# Fitting an antibody to the surface of ClpS

How can one binding surface satisfy oily side chains, opposite charges and exposed backbone at once? That is the problem posed by this site on ClpS, the ATP-dependent Clp protease adapter protein from the Rhizobium/Agrobacterium group. Nonpolar groups favor burial, while polar groups need new partners when they give up water.

The target sequence is: MSDNETNLKPKLKIKPKLERPKLHKVILINDDYTPRDFVTLVLKAVFYMSEETGYRMMMTAHKLGTCVILVCAHDIAETKAKEATDLGKEAGFPLMFTTEPEE

The starting binder, an antibody Fv, is: VH: QVQLVQSGPEVKKPGTSMKISCKASGFTFTKLAIQWVRQARGQRLEWIGWIRAKDGKTNYAQKFQERVTITRDMSTSTAYMELSSLRSEDTAVYYCAAYIPSEDDKYYWGQGTLVTVSS VL: DIQMTQSPSSLSASVGDRVTITCRASQSIYSLLNWYQQKPGRAPKLLIYAASRLQSGVPSRFSGSGSGTDFTLTISSLQPEDFATYYCQQFFSARRTFGQGTKLEIK

The two are predicted to dock like this:
Amino acid sequence: MSDNETNLKPKLKIKPKLERPKLHKVILINDDYTPRDFVTLVLKAVFYMSEETGYRMMMTAHKLGTCVILVCAHDIAETKAKEATDLGKEAGFPLMFTTEPEE
Amino acid sequence: QVQLVQSGPEVKKPGTSMKISCKASGFTFTKLAIQWVRQARGQRLEWIGWIRAKDGKTNYAQKFQERVTITRDMSTSTAYMELSSLRSEDTAVYYCAAYIPSEDDKYYWGQGTLVTVSS
Amino acid sequence: DIQMTQSPSSLSASVGDRVTITCRASQSIYSLLNWYQQKPGRAPKLLIYAASRLQSGVPSRFSGSGSGTDFTLTISSLQPEDFATYYCQQFFSARRTFGQGTKLEIK
């Protein structure tokens, strides 16, 4: 009956919508000019990583070109990426963190 | 091994400009940041500025901002530093130096270029 | 620009002495500070990277410490080849700055 009972009964969608936040990746982009210790410092200061974890993530970006730093809600991802990128900009480095949707 | 070879000594009159070169070899030039530092006799090291070889972006120390221009030529793997409106206090040895941020402990220095400013 | 202040400006010491040189930054630079040794007529030589990391080929009598604004370079037992001028340099900013130097002379 798939074809009779389910199809014949109106089902009201329950509102309001409690949408799960779309998750976004925060991505560290490698560059050949920002000192490694500066990148590690930013990862510790903005993303609250330990020295060891920050170094590993920095080295991942160095070796692979990019590293996913965090997966979180869109507004948090954008805020964190901007904060981290702005620290590099203030210091005069081309440090870049970007965001993209997790899919 | 990165090598940096600078142009030879110069004698200049006050009010003129000088331009010295720094040729890099032994590494991929586009991965280098070339900085310039000077030292007058018996005085401290002064950082002048740097250039990213890949895109030509520069940063200059505030003291030199109005008088210095740092450039590079990708085809010859050479960085240049030009200082205008020379004064007697610009007499110094000028060094270029390169580091590779991806290899944190790798610092390479040119041999130095003496620039003398006198009438 | 970040101001770097070294102390003392000059120092006389004997072979075998323990020597301490300090460097103070005008703002926090965390641990992003290098130490250089320079002998007359030569380009500077990197001794200590990032406050405390000893460079390859540098004798273990050299050590560095500090973070934030206050840093020290220590030579545990001075040797004849250590008489030189020592500079700190911050790399927290792309606009790098040097301290004024500490001249270490034989007593």

Numbering is sequential along each chain. All structures and binding outcomes here are computed predictions, and none comes from an experiment. Each round makes substitutions in the baseline, the best design so far, and is compared with it.

## Round 1

What consequence does light-chain Y30V have for predicted binding?

Result: Binding is predicted to become much weaker. The tyrosine in CDR-L1 rests against target L41, which the shorter valine hardly reaches. The binder shifts, and light-chain F91 and F92 lose their contacts with target P35 and F38, respectively. The large ring may help seat the whole light chain. The baseline stands.

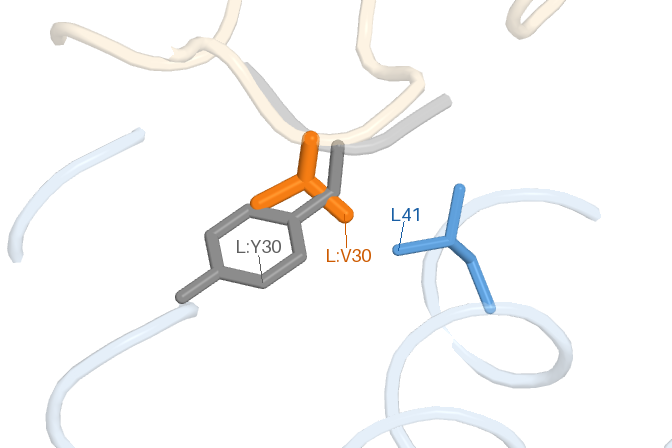
Light-chain Y30V beside target L41, with the old binder laid onto the new pose, the old side chain gray, the new one orange and the target blue. Throughout, dashed lines are the polar contacts of just the one model drawn; the description keeps to bonds found in a majority of the models.

## Round 2

Is heavy-chain K54H predicted to be beneficial, detrimental or neutral?

Result: Detrimental. At this CDR-H2 position, both lysine and histidine lie against target Y33 and make a backbone hydrogen bond with it. Heavy-chain W50 even gains contact with target F93, so the contacts do not explain the decline. Lysine stays.

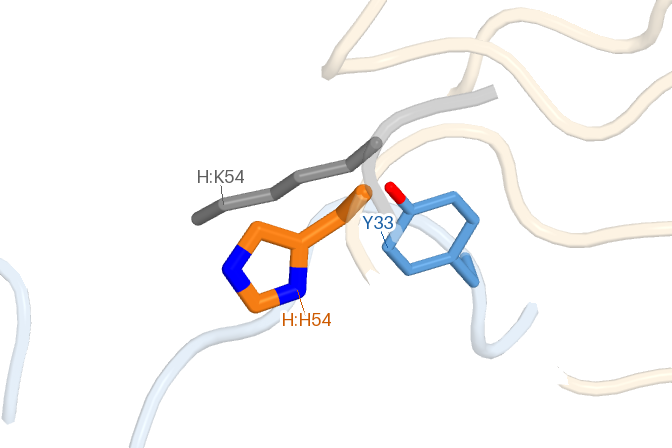
Heavy-chain K54H beside target Y33.

## Round 3

What is the computed binding outcome of heavy-chain D104I?

Result: A reduction. Isoleucine preserves this CDR-H3 position's contact with target R36 and removes a negative charge near target D37, which looks helpful. However, despite some new contacts elsewhere, light-chain F92 loses target F38 and L41. That lost nonpolar packing may outweigh the relief from repulsion. Aspartate stays.

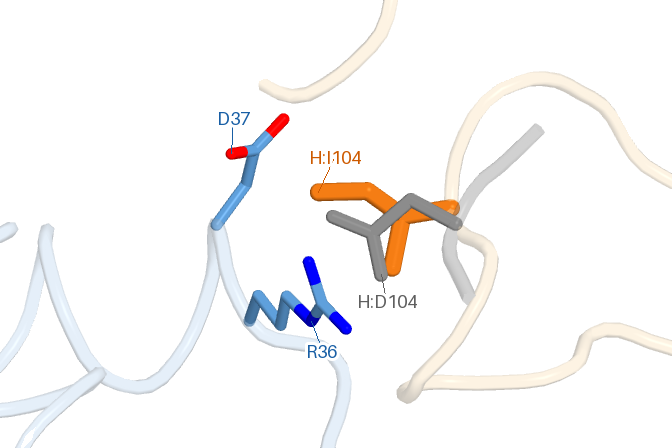
Heavy-chain D104I with target R36 and D37.

## Round 4

How does light-chain F91M affect modelled binding?

Result: Modelled binding becomes weaker. The CDR-L3 phenylalanine sits against target P35, whereas methionine loses that contact and only grazes target A91. Neighboring light-chain F92 also parts from target F38. A flexible chain probably supports this loop less well than a rigid ring, and the substitution is dropped.

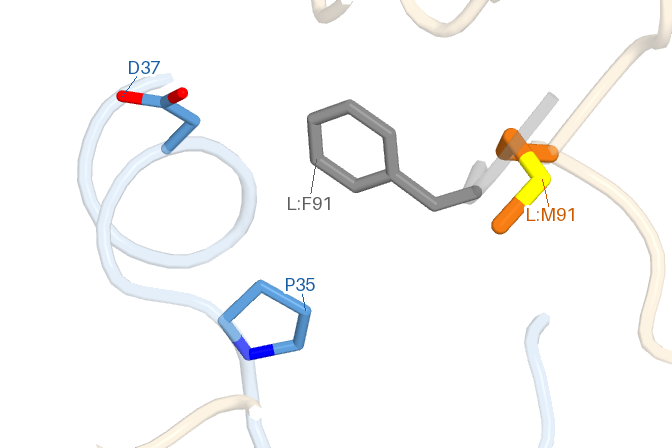
Light-chain F91M with target P35 and D37.

## Round 5

Which label fits heavy-chain P101R: beneficial, detrimental or neutral?

Result: Neutral, by prediction. Arginine keeps the CDR-H3 proline's contacts with target D32 and Y33, and adds hydrogen bonds to target N30 and the backbone of D31 and T34. The binder also moves, separating light-chain Y30 from target L41. Gains and losses may cancel, and the baseline is unchanged.

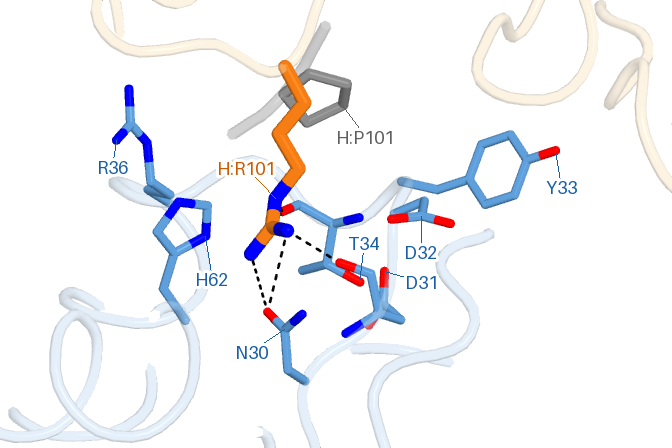
Heavy-chain P101R with target N30, D31, D32, Y33, T34, R36 and H62.

## Round 6

What is the predicted binding outcome of heavy-chain P101Y + light-chain L32F?

Result: An improvement. As the pose shifts, heavy-chain position 101 trades target D32 and Y33 for R36. In CDR-L1, leucine touches target D37 and F38, while phenylalanine reaches F38, L41 and L87. An aromatic ring plausibly suits that nonpolar helical patch, although this round cannot divide the credit. Both substitutions enter the baseline.

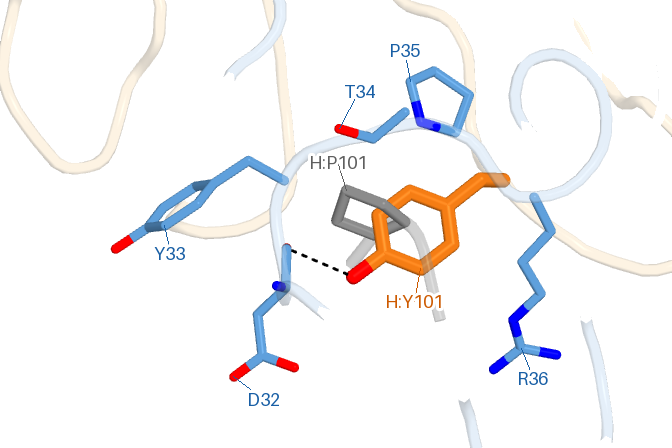
Heavy-chain P101Y with target D32, Y33, T34, P35 and R36.

## Round 7

What consequence does light-chain Y30I + F91L have for binding?

Result: Binding is expected to weaken. Isoleucine retains the tyrosine's packing against target A45 and L87 but cannot make its hydrogen bond to target E83. Leucine only brushes target F38 and A91, where phenylalanine presses against F38 and L41. The salt bridge from light-chain R53 to target D37 also breaks. Any of these losses could matter, and neither substitution is kept.

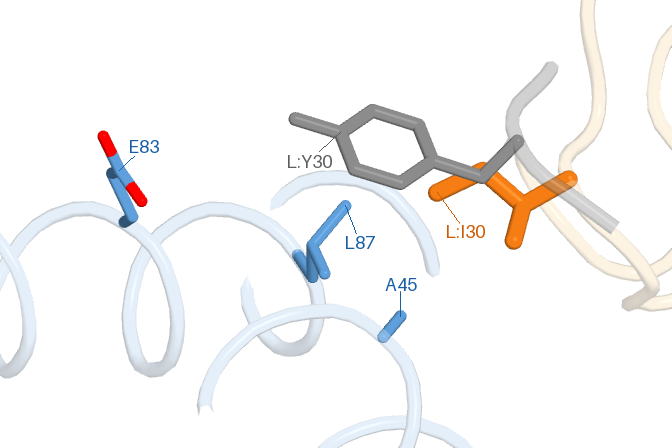
Light-chain Y30I with target A45, E83 and L87.

## Round 8

Is heavy-chain K31R computed to be beneficial, detrimental or neutral?

Result: Neutral. The CDR-H1 lysine has only a glancing contact with target D32, and arginine finds no lasting partner. Exchanging one positive side chain for another at the interface's edge probably alters little. The baseline keeps lysine.

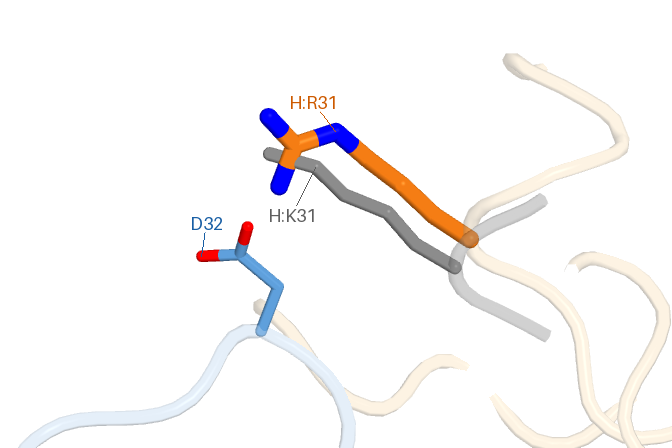
Heavy-chain K31R near target D32.

## Round 9

What is the modelled binding outcome of light-chain Y49P?

Result: An improvement. Both residues at this framework position touch target D37. The gains lie elsewhere: heavy-chain Y99 hydrogen-bonds to the backbone of target R36, heavy-chain D105 forms a salt bridge with that arginine, and light-chain S31 meets target L41. Light-chain R53 loses a salt bridge to target E51. The compact proline may let the surrounding loops settle closer, and it joins the baseline.

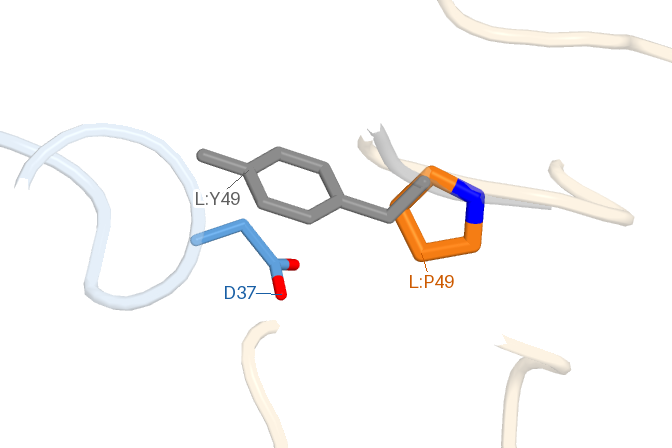
Light-chain Y49P beside target D37, with the old binder laid onto the new pose.

## Round 10

What consequence does heavy-chain S102L have for predicted binding?

Result: Essentially none. The CDR-H3 serine makes a backbone hydrogen bond with target R36, which leucine scarcely contacts. Heavy-chain Y101 also loses target N30 and D32. These interactions appear dispensable in this setting, but with no gain the baseline keeps serine.

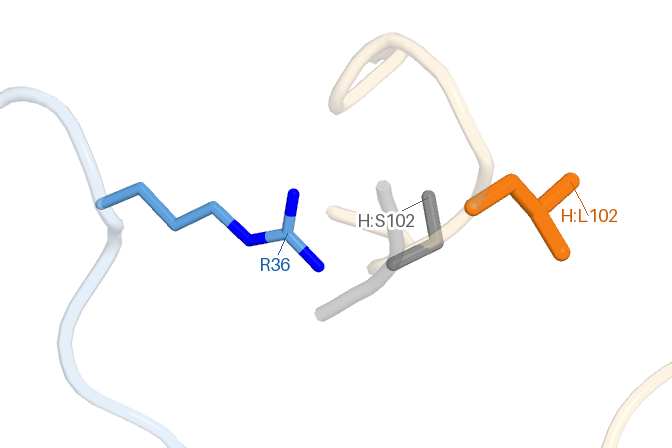
Heavy-chain S102L beside target R36.

## Round 11

Which label fits heavy-chain W50Q + light-chain R96F: beneficial, detrimental or neutral?

Result: Neutral in the model. Glutamine in CDR-H2 loses most of the tryptophan's contact with target G92, and phenylalanine in CDR-L3 cannot donate the arginine's hydrogen bond to the backbone of target A91. Light-chain S93 gains packing and a hydrogen bond with target E90, perhaps compensating. Neither substitution is carried forward.

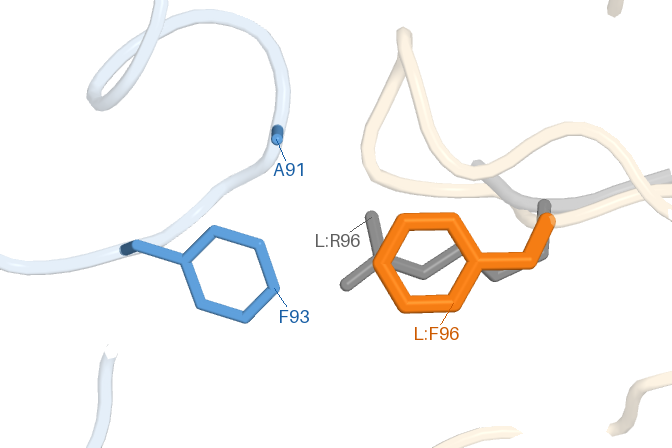
Light-chain R96F with target A91 and F93.

## Round 12

What is the expected binding outcome of heavy-chain Y101V + light-chain F32E?

Result: A reduction. Valine rests against target D32 and Y33 but lacks the tyrosine's hydrogen bonds to target N30 and H62. Glutamate keeps only target F38 from the phenylalanine's patch of F38, L41 and V42. Placing a charge against that oily surface is a likely cost, though the two effects are not separated. The baseline stands.

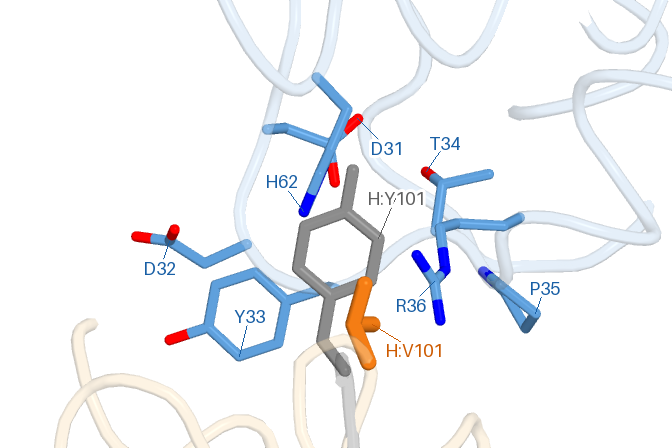
Heavy-chain Y101V with target D31 through R36 and H62.

## Round 13

How does light-chain P49L + R53H affect binding?

Result: Predicted binding becomes much weaker. Leucine, like proline, touches target D37. In CDR-L2, the shorter and mostly uncharged histidine loses the arginine's salt bridge to that aspartate. Heavy-chain Y99 also loses its hydrogen bond to target R36. The missing charge pair, the extra bulk at light-chain position 49, or both may be responsible. Both substitutions are dropped.

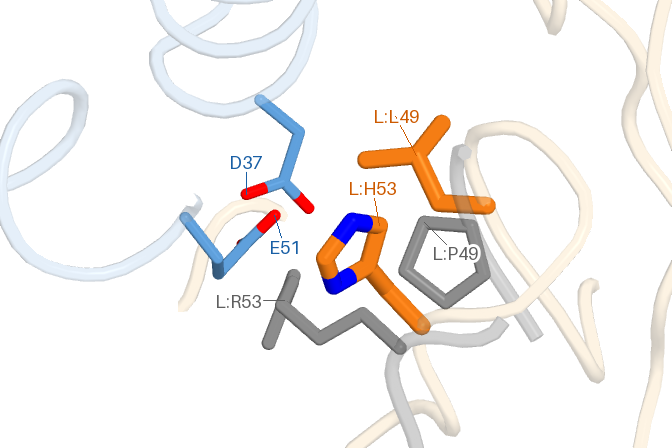
Light-chain P49L + R53H with target D37 and E51.

## Round 14

Is light-chain F92L predicted to be beneficial, detrimental or neutral?

Result: Detrimental. The hydrogen bond between this CDR-L3 backbone and that of target A91 survives, but packing against target L87 and E90 disappears. Being nonpolar is apparently insufficient without the ring's reach. Phenylalanine stays.

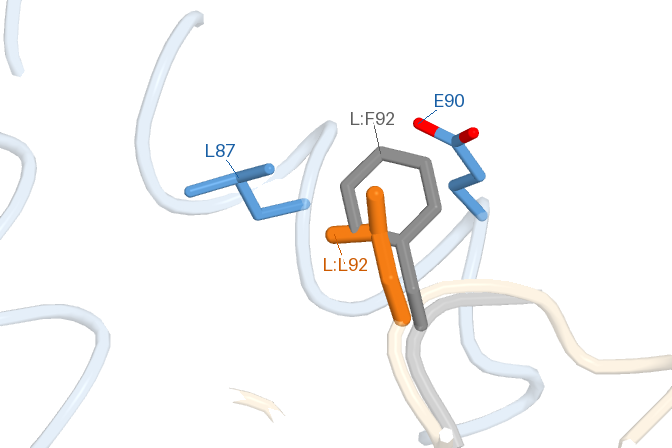
Light-chain F92L with target L87 and E90.

## Round 15

What is the computed binding outcome of heavy-chain T30P + light-chain R53Q?

Result: A large reduction. Proline in CDR-H1 loses the threonine's backbone hydrogen bond with target Y33. Glutamine hydrogen-bonds to target E51 but gives up the arginine's packing and salt bridge with target D37. This echoes round 13 and suggests that the charge pair matters, although neither round isolates it. The baseline is unchanged.

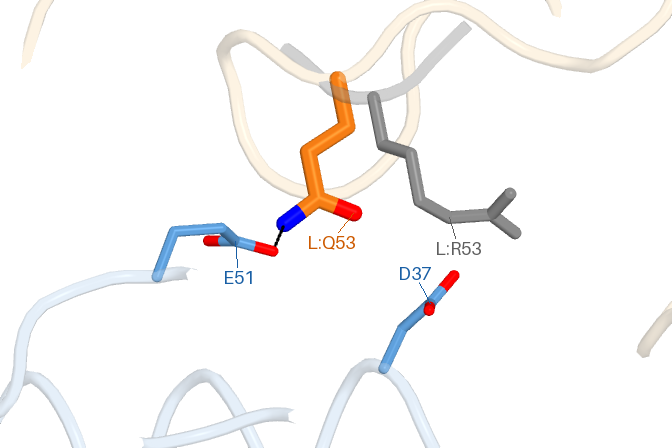
Light-chain R53Q with target D37 and E51.

## Round 16

What consequence does heavy-chain Y101P have for binding?

Result: Binding is predicted to become stronger. Restoring proline gives up the tyrosine's hydrogen bonds to target N30 and H62 for packing against target Y33 and a backbone hydrogen bond with R36. Heavy-chain D105 loses its salt bridge to target R36 but gains contact with P35. Proline may hold CDR-H3 in a shape worth more than the lost polar contacts. It enters the baseline.

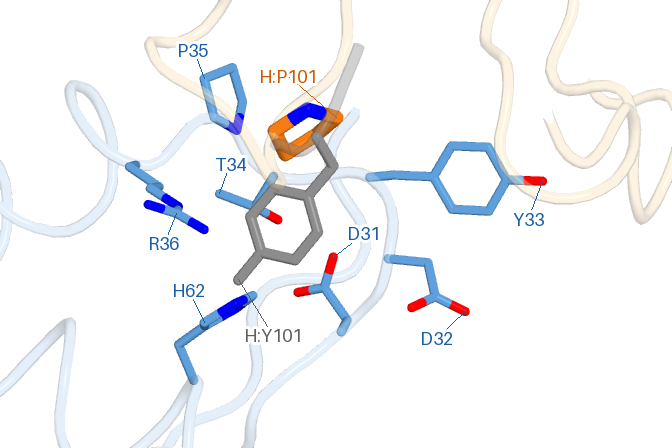
Heavy-chain Y101P with target D31 through R36 and H62.

## What this target wants

The best design overall is: VH: QVQLVQSGPEVKKPGTSMKISCKASGFTFTKLAIQWVRQARGQRLEWIGWIRAKDGKTNYAQKFQERVTITRDMSTSTAYMELSSLRSEDTAVYYCAAYIPSEDDKYYWGQGTLVTVSS VL: DIQMTQSPSSLSASVGDRVTITCRASQSIYSFLNWYQQKPGRAPKLLIPAASRLQSGVPSRFSGSGSGTDFTLTISSLQPEDFATYYCQQFFSARRTFGQGTKLEIK

It differs from the start only by light-chain L32F + Y49P, yet is predicted to bind far better, with a confidently modelled interface.

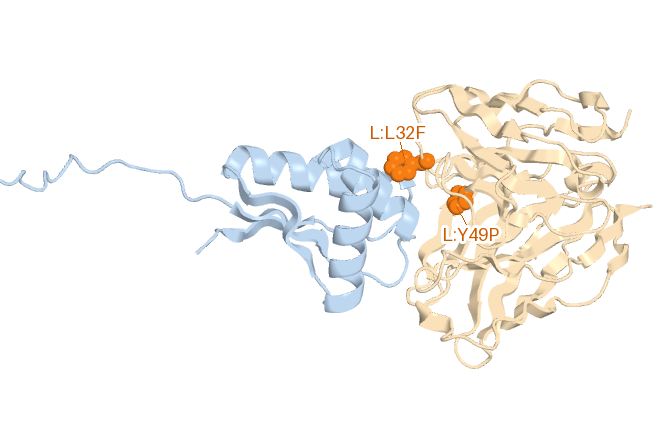
The final complex, with the target pale blue, the binder pale orange and the side chains that differ from the start as orange spheres.

The predictions favor aromatic light-chain residues over the target's helices: F32 against F38, L41 and V42, Y30 against A45, F91 against F38, and F92 against L87 and E90. Beside target D37, they favor a compact proline at light-chain position 49 and appear to favor the long, positive light-chain R53.

The heavy chain surrounds target Y33 with A33, R52 and Y99, and with backbone hydrogen bonds from T30 and K54. Here the predictions prefer heavy-chain P101 to tyrosine in the final setting, K54 to histidine and D104 to isoleucine. Heavy-chain K31 and S102 tolerate the changes tried, as does heavy-chain W50 when changed together with light-chain R96.

The predictions argue against replacing the light chain's rings on the helices with aliphatic or charged side chains, and against giving up the salt bridge to target D37. They also discourage choosing a substitution merely because it adds hydrogen bonds or removes a like charge, since the packing around it can change too.